Sequence changes in a designed minibinder against a ubiquitin-related modifier 1 homolog

The target was the ubiquitin-related modifier 1 homolog of the fig wasp Ceratosolen solmsi marchali, a member of the ubiquitin-like protein family.

Target sequence: MTECSDKLPLTIEFGGGVELLLYDKIKKHNISLPGDRIWTLGDLVLWLKNNMIKERCELFIQNDTVRPGILVLVNDADWELLGQTKYVLQPHDSVLFISTLHGG
Starting binder, 75 residues: SRIRLSPELRRLVRYLIRLLDNGDPDGEFNFDDEGNTRAIIRRFEAFLATADGEERAQAARLLRIFRRFIRARKA

This is the structural model for those sequences.
Amino acid sequence: MTECSDKLPLTIEFGGGVELLLYDKIKKHNISLPGDRIWTLGDLVLWLKNNMIKERCELFIQNDTVRPGILVLVNDADWELLGQTKYVLQPHDSVLFISTLHGG
Amino acid sequence: SRIRLSPELRRLVRYLIRLLDNGDPDGEFNFDDEGNTRAIIRRFEAFLATADGEERAQAARLLRIFRRFIRARKA
Repeated sequence: MTECSDKLPLTIEFGGGVELLLYDKIKKHNISLPGDRIWTLGDLVLWLKNNMIKERCELFIQNDTVRPGILVLVNDADWELLGQTKYVLQPHDSVLFISTLHGG
Repeated sequence: SRIRLSPELRRLVRYLIRLLDNGDPDGEFNFDDEGNTRAIIRRFEAFLATADGEERAQAARLLRIFRRFIRARKA
């Protein structure tokens, strides 16, 4: 029962203005989630909302998923090819949230 | 266990990321130049002509995003 790592290391990146919603407004983050449970991409999105999004979370999350118009890439692959929110995160995954929409 | 991206698709993906994040930060692509825009569209279309499966689906989605982005900047 101890095959799991203590940590789930991830690189999380934001772009296209999404980073402006964060407390620190920094684009690239190296984080470590508890490795003793399964993390889906959907779990990550809610974690980001509760831990890193400072304001206007509706510009990031809509209907318990990433807002339409934000492109989500895992290791450069479109999350739509990976099962979207059901994708199970792996150690050292790089996840990018980048807005594809321009206001106005 | 995950989708492997061919080198050309990865280049197109990385290019689109740079475009969406910073416009043209290195000055490599002038979006006011229709020739450059058409060249990028032709690269996506050329990839789509021979791609199949998951890579084709991703490239098609990325091309739609690129076209939308270009329309929004010209409006």

Both the structures and the outcomes below were computed, not measured: each mutant was judged from a predicted model of its complex and the score of the modelled interface.

The site on the target combined two kinds of surface. One was apolar, formed by Leu71, Leu73, Leu96 and Ile98 on strands and by Leu81 and Leu82 on a helix. The other was acidic, with Asp76 and Asp78 in a loop, Glu80 beside them and Glu19 further off, near Lys27. The starting binder met this site with its N-terminal loop, helix 1 and helix 3. Ile17 and Leu20 of helix 1 lay on the strands, Arg10 and Arg14 faced Asp76, and Arg61 of helix 3 paired with Asp78 and Glu80. Each mutant was compared with the incumbent, the best design up to that point.

1. Arginine 10 to tyrosine, aspartate 21 to alanine and glutamine 58 to valine, and their predicted consequence for complex formation with the target: a large loss. The incumbent was kept. In it, Arg10 formed a salt bridge with target Asp76, Asp21 one with Lys27 and a hydrogen bond to the backbone of Gly16, and Gln58 a hydrogen bond to the backbone of Asp76. The mutant's complex was not predicted clearly enough to read its contacts. All three substitutions removed polar or charged groups, which probably cost those bonds, but their shares could not be separated.

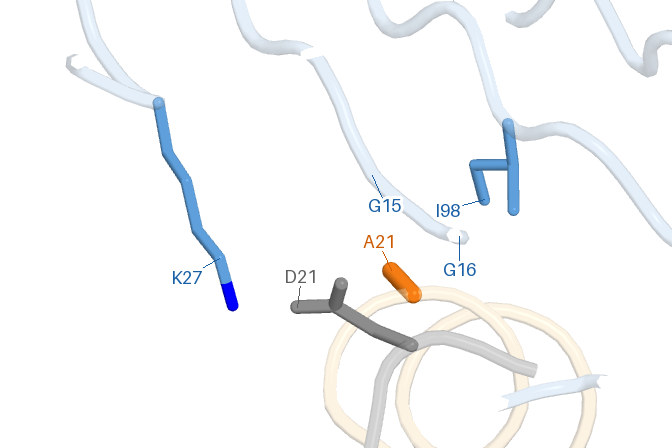
Close-up of aspartate 21 to alanine, with the old side chain gray, the new one orange and target residues Gly15, Gly16, Lys27 and Ile98 blue. These views use one predicted model apiece and draw its polar contacts as dashes; a bond that most other predictions lack is treated as absent in the text.

2. In the mutant carrying leucine 20 to isoleucine, glutamate 54 to isoleucine and isoleucine 65 to lysine, the bond with the target was predicted to be weaker than in the incumbent, which was retained. Residue 20 still lay on target Ile98 and Thr100, and residue 54 still lay on Leu81. Ile65 had rested on Thr100; Lys65 instead lay on Leu71 and formed salt bridges with Asp78 and Glu80, while the binder's Arg61 lost its own bridge to Asp78. The new lysine may thus have competed with an arginine already in place, adding little net charge pairing.

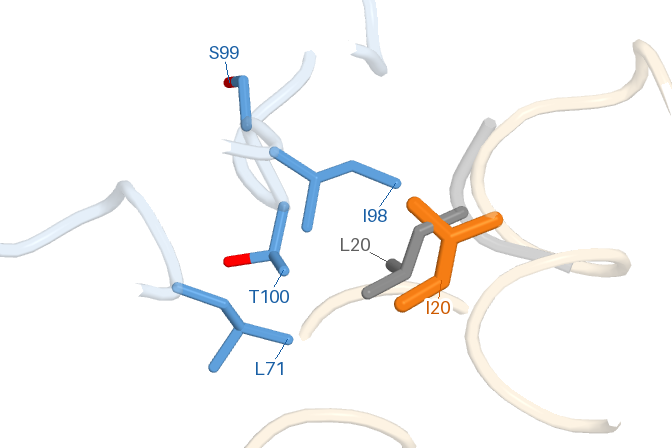
Close-up of leucine 20 to isoleucine, with target residues Leu71, Ile98, Ser99 and Thr100.

3. Introducing alanine 72 to histidine into the binder was predicted to leave its affinity for the target about the same, and the incumbent stayed. This position, near the end of helix 3, had no steady contact with the target either before or after the substitution. A side chain that meets nothing would be expected to change little.

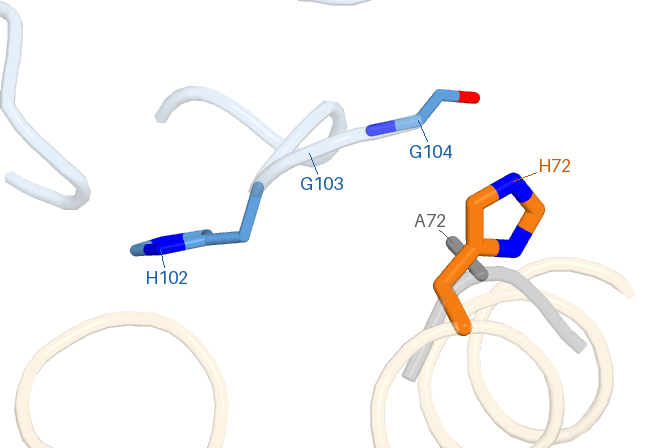
Close-up of alanine 72 to histidine, with target residues His102, Gly103 and Gly104.

4. Leucine 20 to isoleucine, aspartate 21 to asparagine and glutamine 58 to arginine, and their predicted consequence for complex formation with the target: a large loss. The incumbent was kept. Its Leu20 lay on target Ile98 and Thr100, its Asp21 paired with Lys27, and its Gln58 sat over Ala77, Asp78 and Leu81 while bonding to the backbone of Asp76. No reliable contacts could be read for the mutant. Asparagine is close to aspartate in size but carries no charge, so a lost salt bridge to Lys27 was a plausible contributor, though not an isolated one.

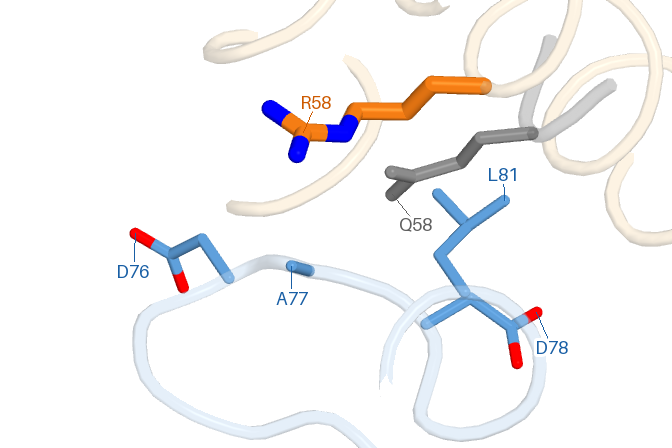
Close-up of glutamine 58 to arginine, with target residues Asp76, Ala77, Asp78 and Leu81.

5. In the glutamine 58 to tryptophan mutant, the bond with the target was predicted to be about as strong as in the incumbent, which remained in place. Gln58, on helix 3, gave up its hydrogen bond to the backbone of target Asp76 and its contact with Ala77. Trp58 lay on Leu73, Asp78 and Leu81 instead. Nearby, Ile65 gained Leu71 and Arg61 lost its packing against Glu80. The large aromatic surface probably made up for the missing hydrogen bond.

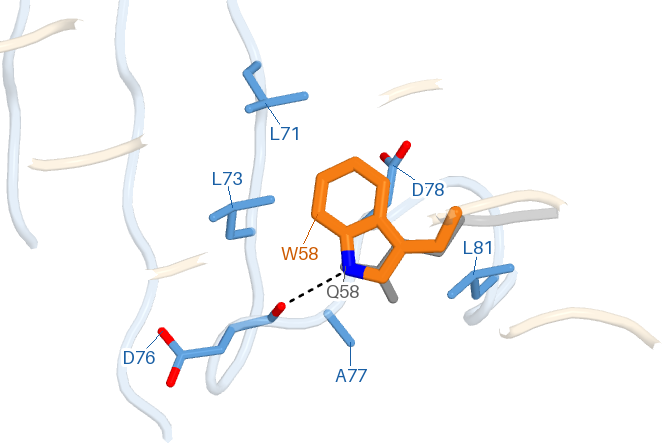
Close-up of glutamine 58 to tryptophan, with target residues Leu71, Leu73, Asp76, Ala77, Asp78 and Leu81.

6. Introducing glutamate 54 to isoleucine alone was predicted to keep the binder's affinity for the target about the same, and the incumbent stayed. Both side chains, on helix 3, rested on target Leu81. Arg10 also gained a hydrogen bond to the backbone of Asn75, without a clear benefit. Isoleucine suits an apolar neighbour, but glutamate's charge had no partner here to lose, which may be why the exchange was neutral.

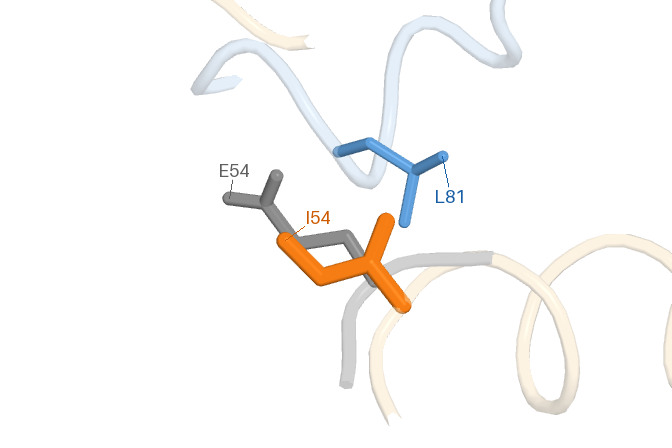
Close-up of glutamate 54 to isoleucine, with target residue Leu81.

7. Isoleucine 3 to leucine, and its predicted consequence for complex formation with the target: no clear difference. The incumbent was unchanged. Residue 3, in the N-terminal loop, lay on target Leu81 and Leu82 in both versions, and Arg10 again gained a bond to the backbone of Asn75. The two side chains are equally apolar and equal in size, which fits the result.

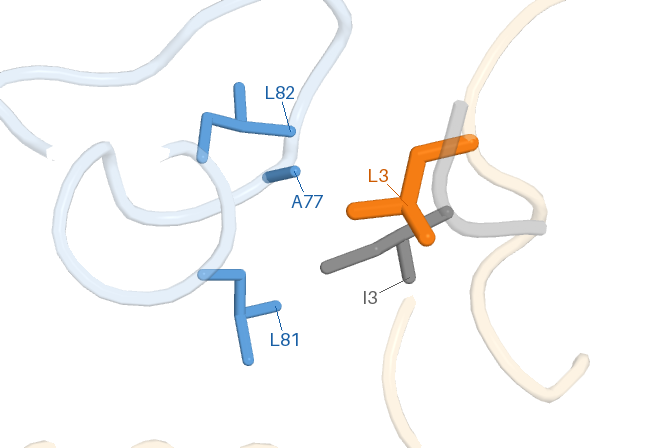
Close-up of isoleucine 3 to leucine, with target residues Ala77, Leu81 and Leu82.

8. In the mutant carrying isoleucine 3 to valine, leucine 5 to alanine and arginine 68 to isoleucine, the bond with the target was predicted to be far weaker than in the incumbent, which was retained. Ile3 had covered target Leu81 and Leu82, Leu5 had lain against Asp76, and Arg68 had made only slight contact with Leu101. The mutant's own contacts could not be read with confidence. Alanine is much smaller than leucine, so lost packing at position 5 was a possible cause, but the trio did not isolate it.

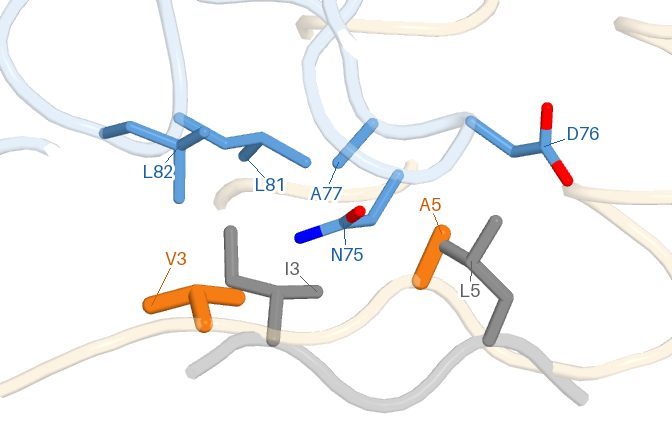
Close-up of isoleucine 3 to valine and leucine 5 to alanine, with target residues Asn75, Asp76, Ala77, Leu81 and Leu82.

9. Introducing isoleucine 17 to valine into the binder was predicted to raise its affinity for the target, and this mutant became the incumbent. In the middle of helix 1, Ile17 had lain on target Leu73 and Leu96; Val17 kept only Leu96. The contacts therefore did not explain the gain. The smaller side chain may simply have fitted better while staying apolar. As a single substitution, it could be credited with the result.

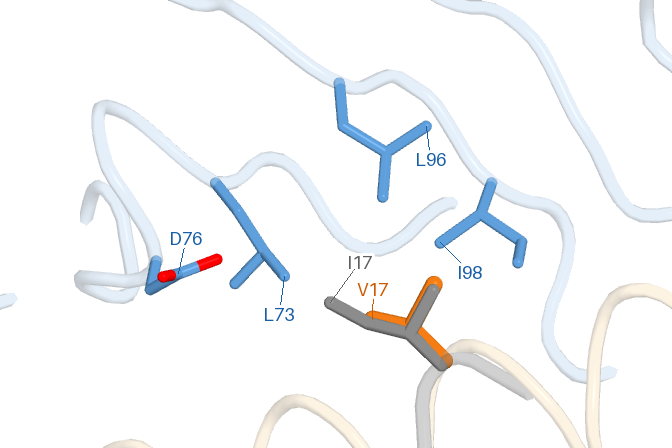
Close-up of isoleucine 17 to valine, with target residues Leu73, Asp76, Leu96 and Ile98.

10. Arginine 10 to lysine, arginine 14 to lysine and arginine 61 to leucine, and their predicted consequence for complex formation with the target: a large loss. The incumbent, with Val17, was kept. Its Arg10 and Arg14 both formed salt bridges with target Asp76, and its Arg61 bridged Asp78 and Glu80. Both lysines retained only slight contact with Asp76, and Leu61 only slight contact with Asp78. A new hydrogen bond from Gln58 to the backbone of Asp78 did not compensate. The lost charge pairing probably mattered, though the three positions were not tested apart.

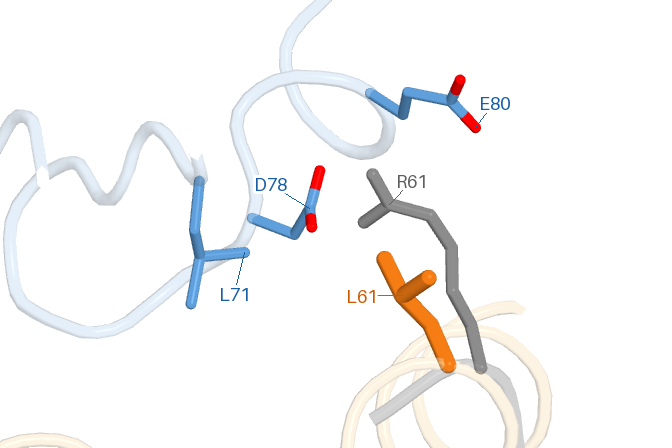
Close-up of arginine 61 to leucine, with target residues Leu71, Asp78 and Glu80.

11. In the isoleucine 3 to valine mutant, the bond with the target was predicted to be about as strong as in the incumbent, which stayed. Residue 3 lay on target Ala77 and Leu82 before and after, and Phe69 gained contact with His102. Valine is slightly smaller but just as apolar, consistent with the small effect.

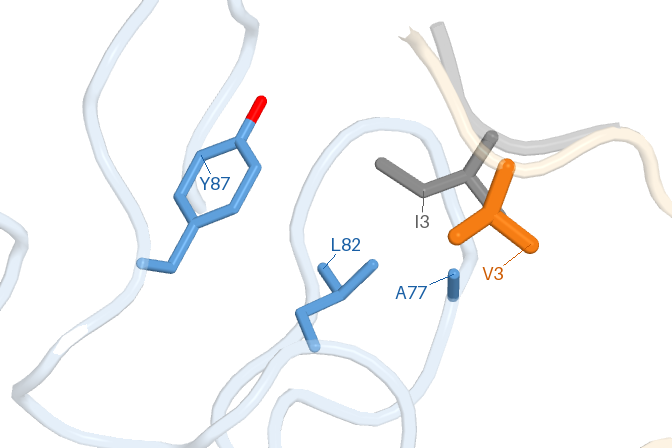
Close-up of isoleucine 3 to valine, with target residues Ala77, Leu82 and Tyr87.

12. Introducing serine 1 to glutamine, isoleucine 3 to valine and leucine 62 to histidine together was predicted to raise the binder's affinity for the target, and this mutant became the incumbent. Gln1 made slight contact with target Tyr87, where Ser1 had made none. Val3 kept Ala77 and Leu82. On helix 3, His62 stayed on Leu71 as Leu62 had, and added a hydrogen bond to Asp78; Gln58 also gained one to the backbone of Asp78. Since valine 3 alone had been neutral, the gain probably involved the other two substitutions, with the polar histidine beside an acidic residue a reasonable candidate.

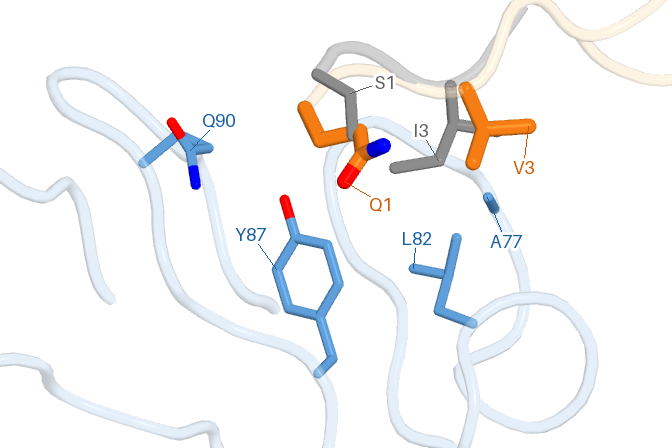
Close-up of serine 1 to glutamine and isoleucine 3 to valine, with target residues Ala77, Leu82, Tyr87 and Gln90.

13. Arginine 2 to lysine, leucine 20 to proline and glutamate 54 to arginine, and their predicted consequence for complex formation with the target: a large loss. The incumbent was kept. In it, Arg2 only brushed target Asn75, Leu20 lay on Ile98 and Thr100, and Glu54 rested on Leu81. The mutant's contacts could not be read reliably. Proline disrupts helices, and position 20 lies within helix 1, so it was the likeliest source of damage, though not proven.

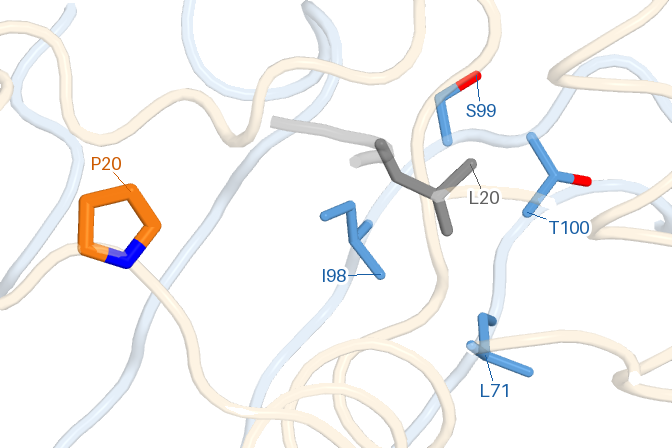
Close-up of leucine 20 to proline, the mutant laid onto the earlier design's pose, with target residues Leu71, Ile98, Ser99 and Thr100.

14. In the mutant carrying valine 13 to threonine, leucine 20 to isoleucine and alanine 46 to glutamine, the bond with the target was predicted to be about as strong as in the incumbent, which remained. Thr13 had weaker contact with target Asp76 than Val13, and Ile20 kept Ile98 but lost Thr100. Residue 46, on helix 2, met nothing in either version. New contacts from Arg2 to Asn75, Ile65 to Leu71 and Phe69 to Gly103 may have offset the small losses.

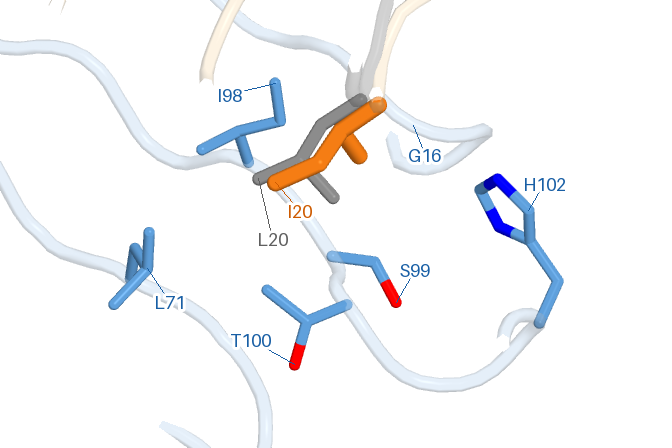
Close-up of leucine 20 to isoleucine, with target residues Gly16, Leu71, Ile98, Ser99, Thr100 and His102.

15. Introducing valine 13 to glutamate, glutamate 54 to threonine and phenylalanine 69 to leucine was predicted to lower the binder's affinity for the target, and the incumbent was retained. Val13 had lain on target Asp76; Glu13 made only slight contacts there and with Leu73, Ala77 and Asp78. Thr54 touched Leu81 more lightly than Glu54, and Leu69 made only slight contact with Thr100. Asp21 also lost its bond to the backbone of Gly16 and its packing on Ile98. A negative charge placed near Asp76 and Asp78 would be expected to repel them, but the other substitutions may have contributed.

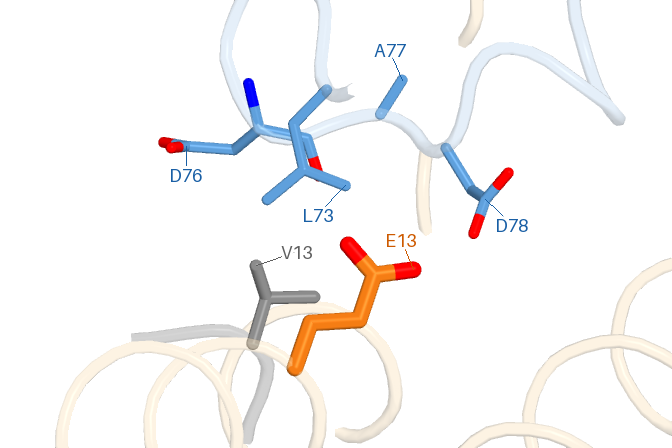
Close-up of valine 13 to glutamate, with target residues Leu73, Asp76, Ala77 and Asp78.

16. Aspartate 24 to glutamine, phenylalanine 47 to valine and arginine 73 to methionine, and their predicted consequence for complex formation with the target: a gain. This mutant became the incumbent. None of the three positions, in a loop, helix 2 and helix 3 respectively, had steady contact with the target before or after. Val3 gained target Leu81 and His62 gained packing on Asp78, but the same two contacts had appeared in the weaker mutant just before, so the contacts did not explain the result.

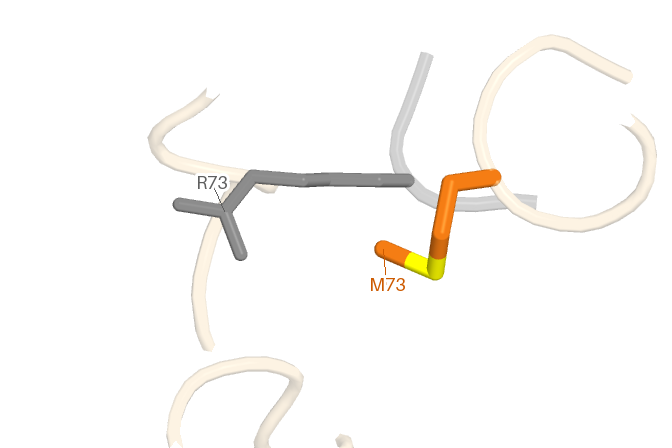
Close-up of arginine 73 to methionine, with no target residue close enough to be drawn.

17. In the mutant carrying valine 17 to alanine, glutamate 54 to serine and arginine 61 to asparagine, the bond with the target was predicted to be far weaker than in the incumbent, which was kept. Ala17 retained only slight contact with target Leu96 and Ile98, and Ser54 had no steady contact. Arg61 had bridged Asp78 and lain on Glu80; Asn61 kept just a hydrogen bond to Asp78. Val3, Gln58 and His62 each lost a contact as well. Smaller apolar surface and a lost positive charge both probably counted, in unknown proportion.

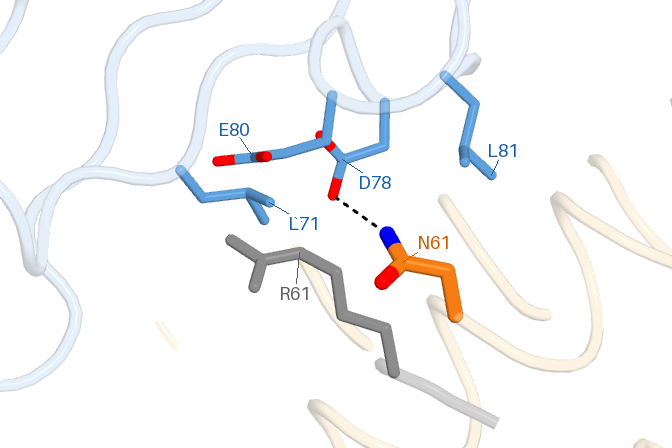
Close-up of arginine 61 to asparagine, with target residues Leu71, Asp78, Glu80 and Leu81.

The best design overall was therefore the mutant of paragraph 16, predicted to bind far better than the starting binder. It carried Gln1, Val3, Val17, Gln24, Val47, His62 and Met73.

Final binder: QRVRLSPELRRLVRYLVRLLDNGQPDGEFNFDDEGNTRAIIRRFEAVLATADGEERAQAARHLRIFRRFIRAMKA

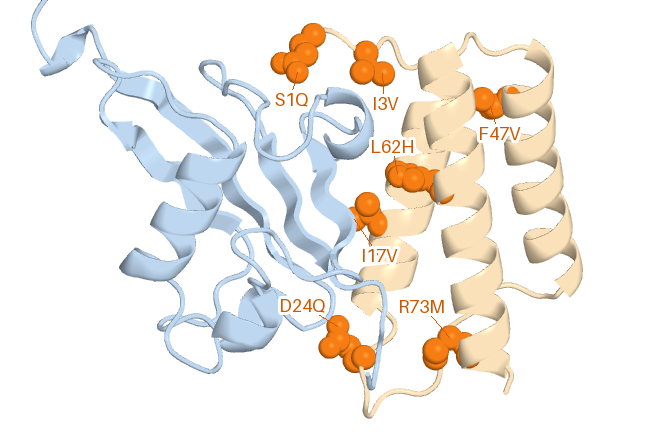
The whole final complex, with the target pale blue, the binder pale orange and the side chains that differ from the start shown as orange spheres.

For this target, the predictions favoured a binder that joined a modest apolar core to well-placed charges. On helix 1, position 17 favoured valine over isoleucine, against target Leu96; alanine there appeared only in a much weaker combination. Position 20 called for an apolar side chain over Ile98: leucine served well, isoleucine had mixed results in company, and proline was best avoided. In the N-terminal loop, position 3 accepted isoleucine, leucine or valine against Ala77, Leu81 and Leu82.

The acidic patch favoured arginine at positions 10, 14 and 61, facing Asp76, Asp78 and Glu80. Every mutant that replaced any of them was predicted to be far weaker, though always with several substitutions at once. Aspartate 21, opposite Lys27, was likewise worth keeping, with the same reservation. Histidine 62, reaching both Leu71 and Asp78, came with a gain but was never tested alone. Position 58 tolerated tryptophan in place of glutamine, while valine and arginine there appeared only in failed combinations.

The predictions advised against adding negative charge near Asp76 and Asp78, and gave no clear reason to add a lysine at position 65 beside Arg61. Position 54 tolerated isoleucine on its own. Positions away from the interface were not always neutral: one set of changes there came with a gain that the contacts left unexplained.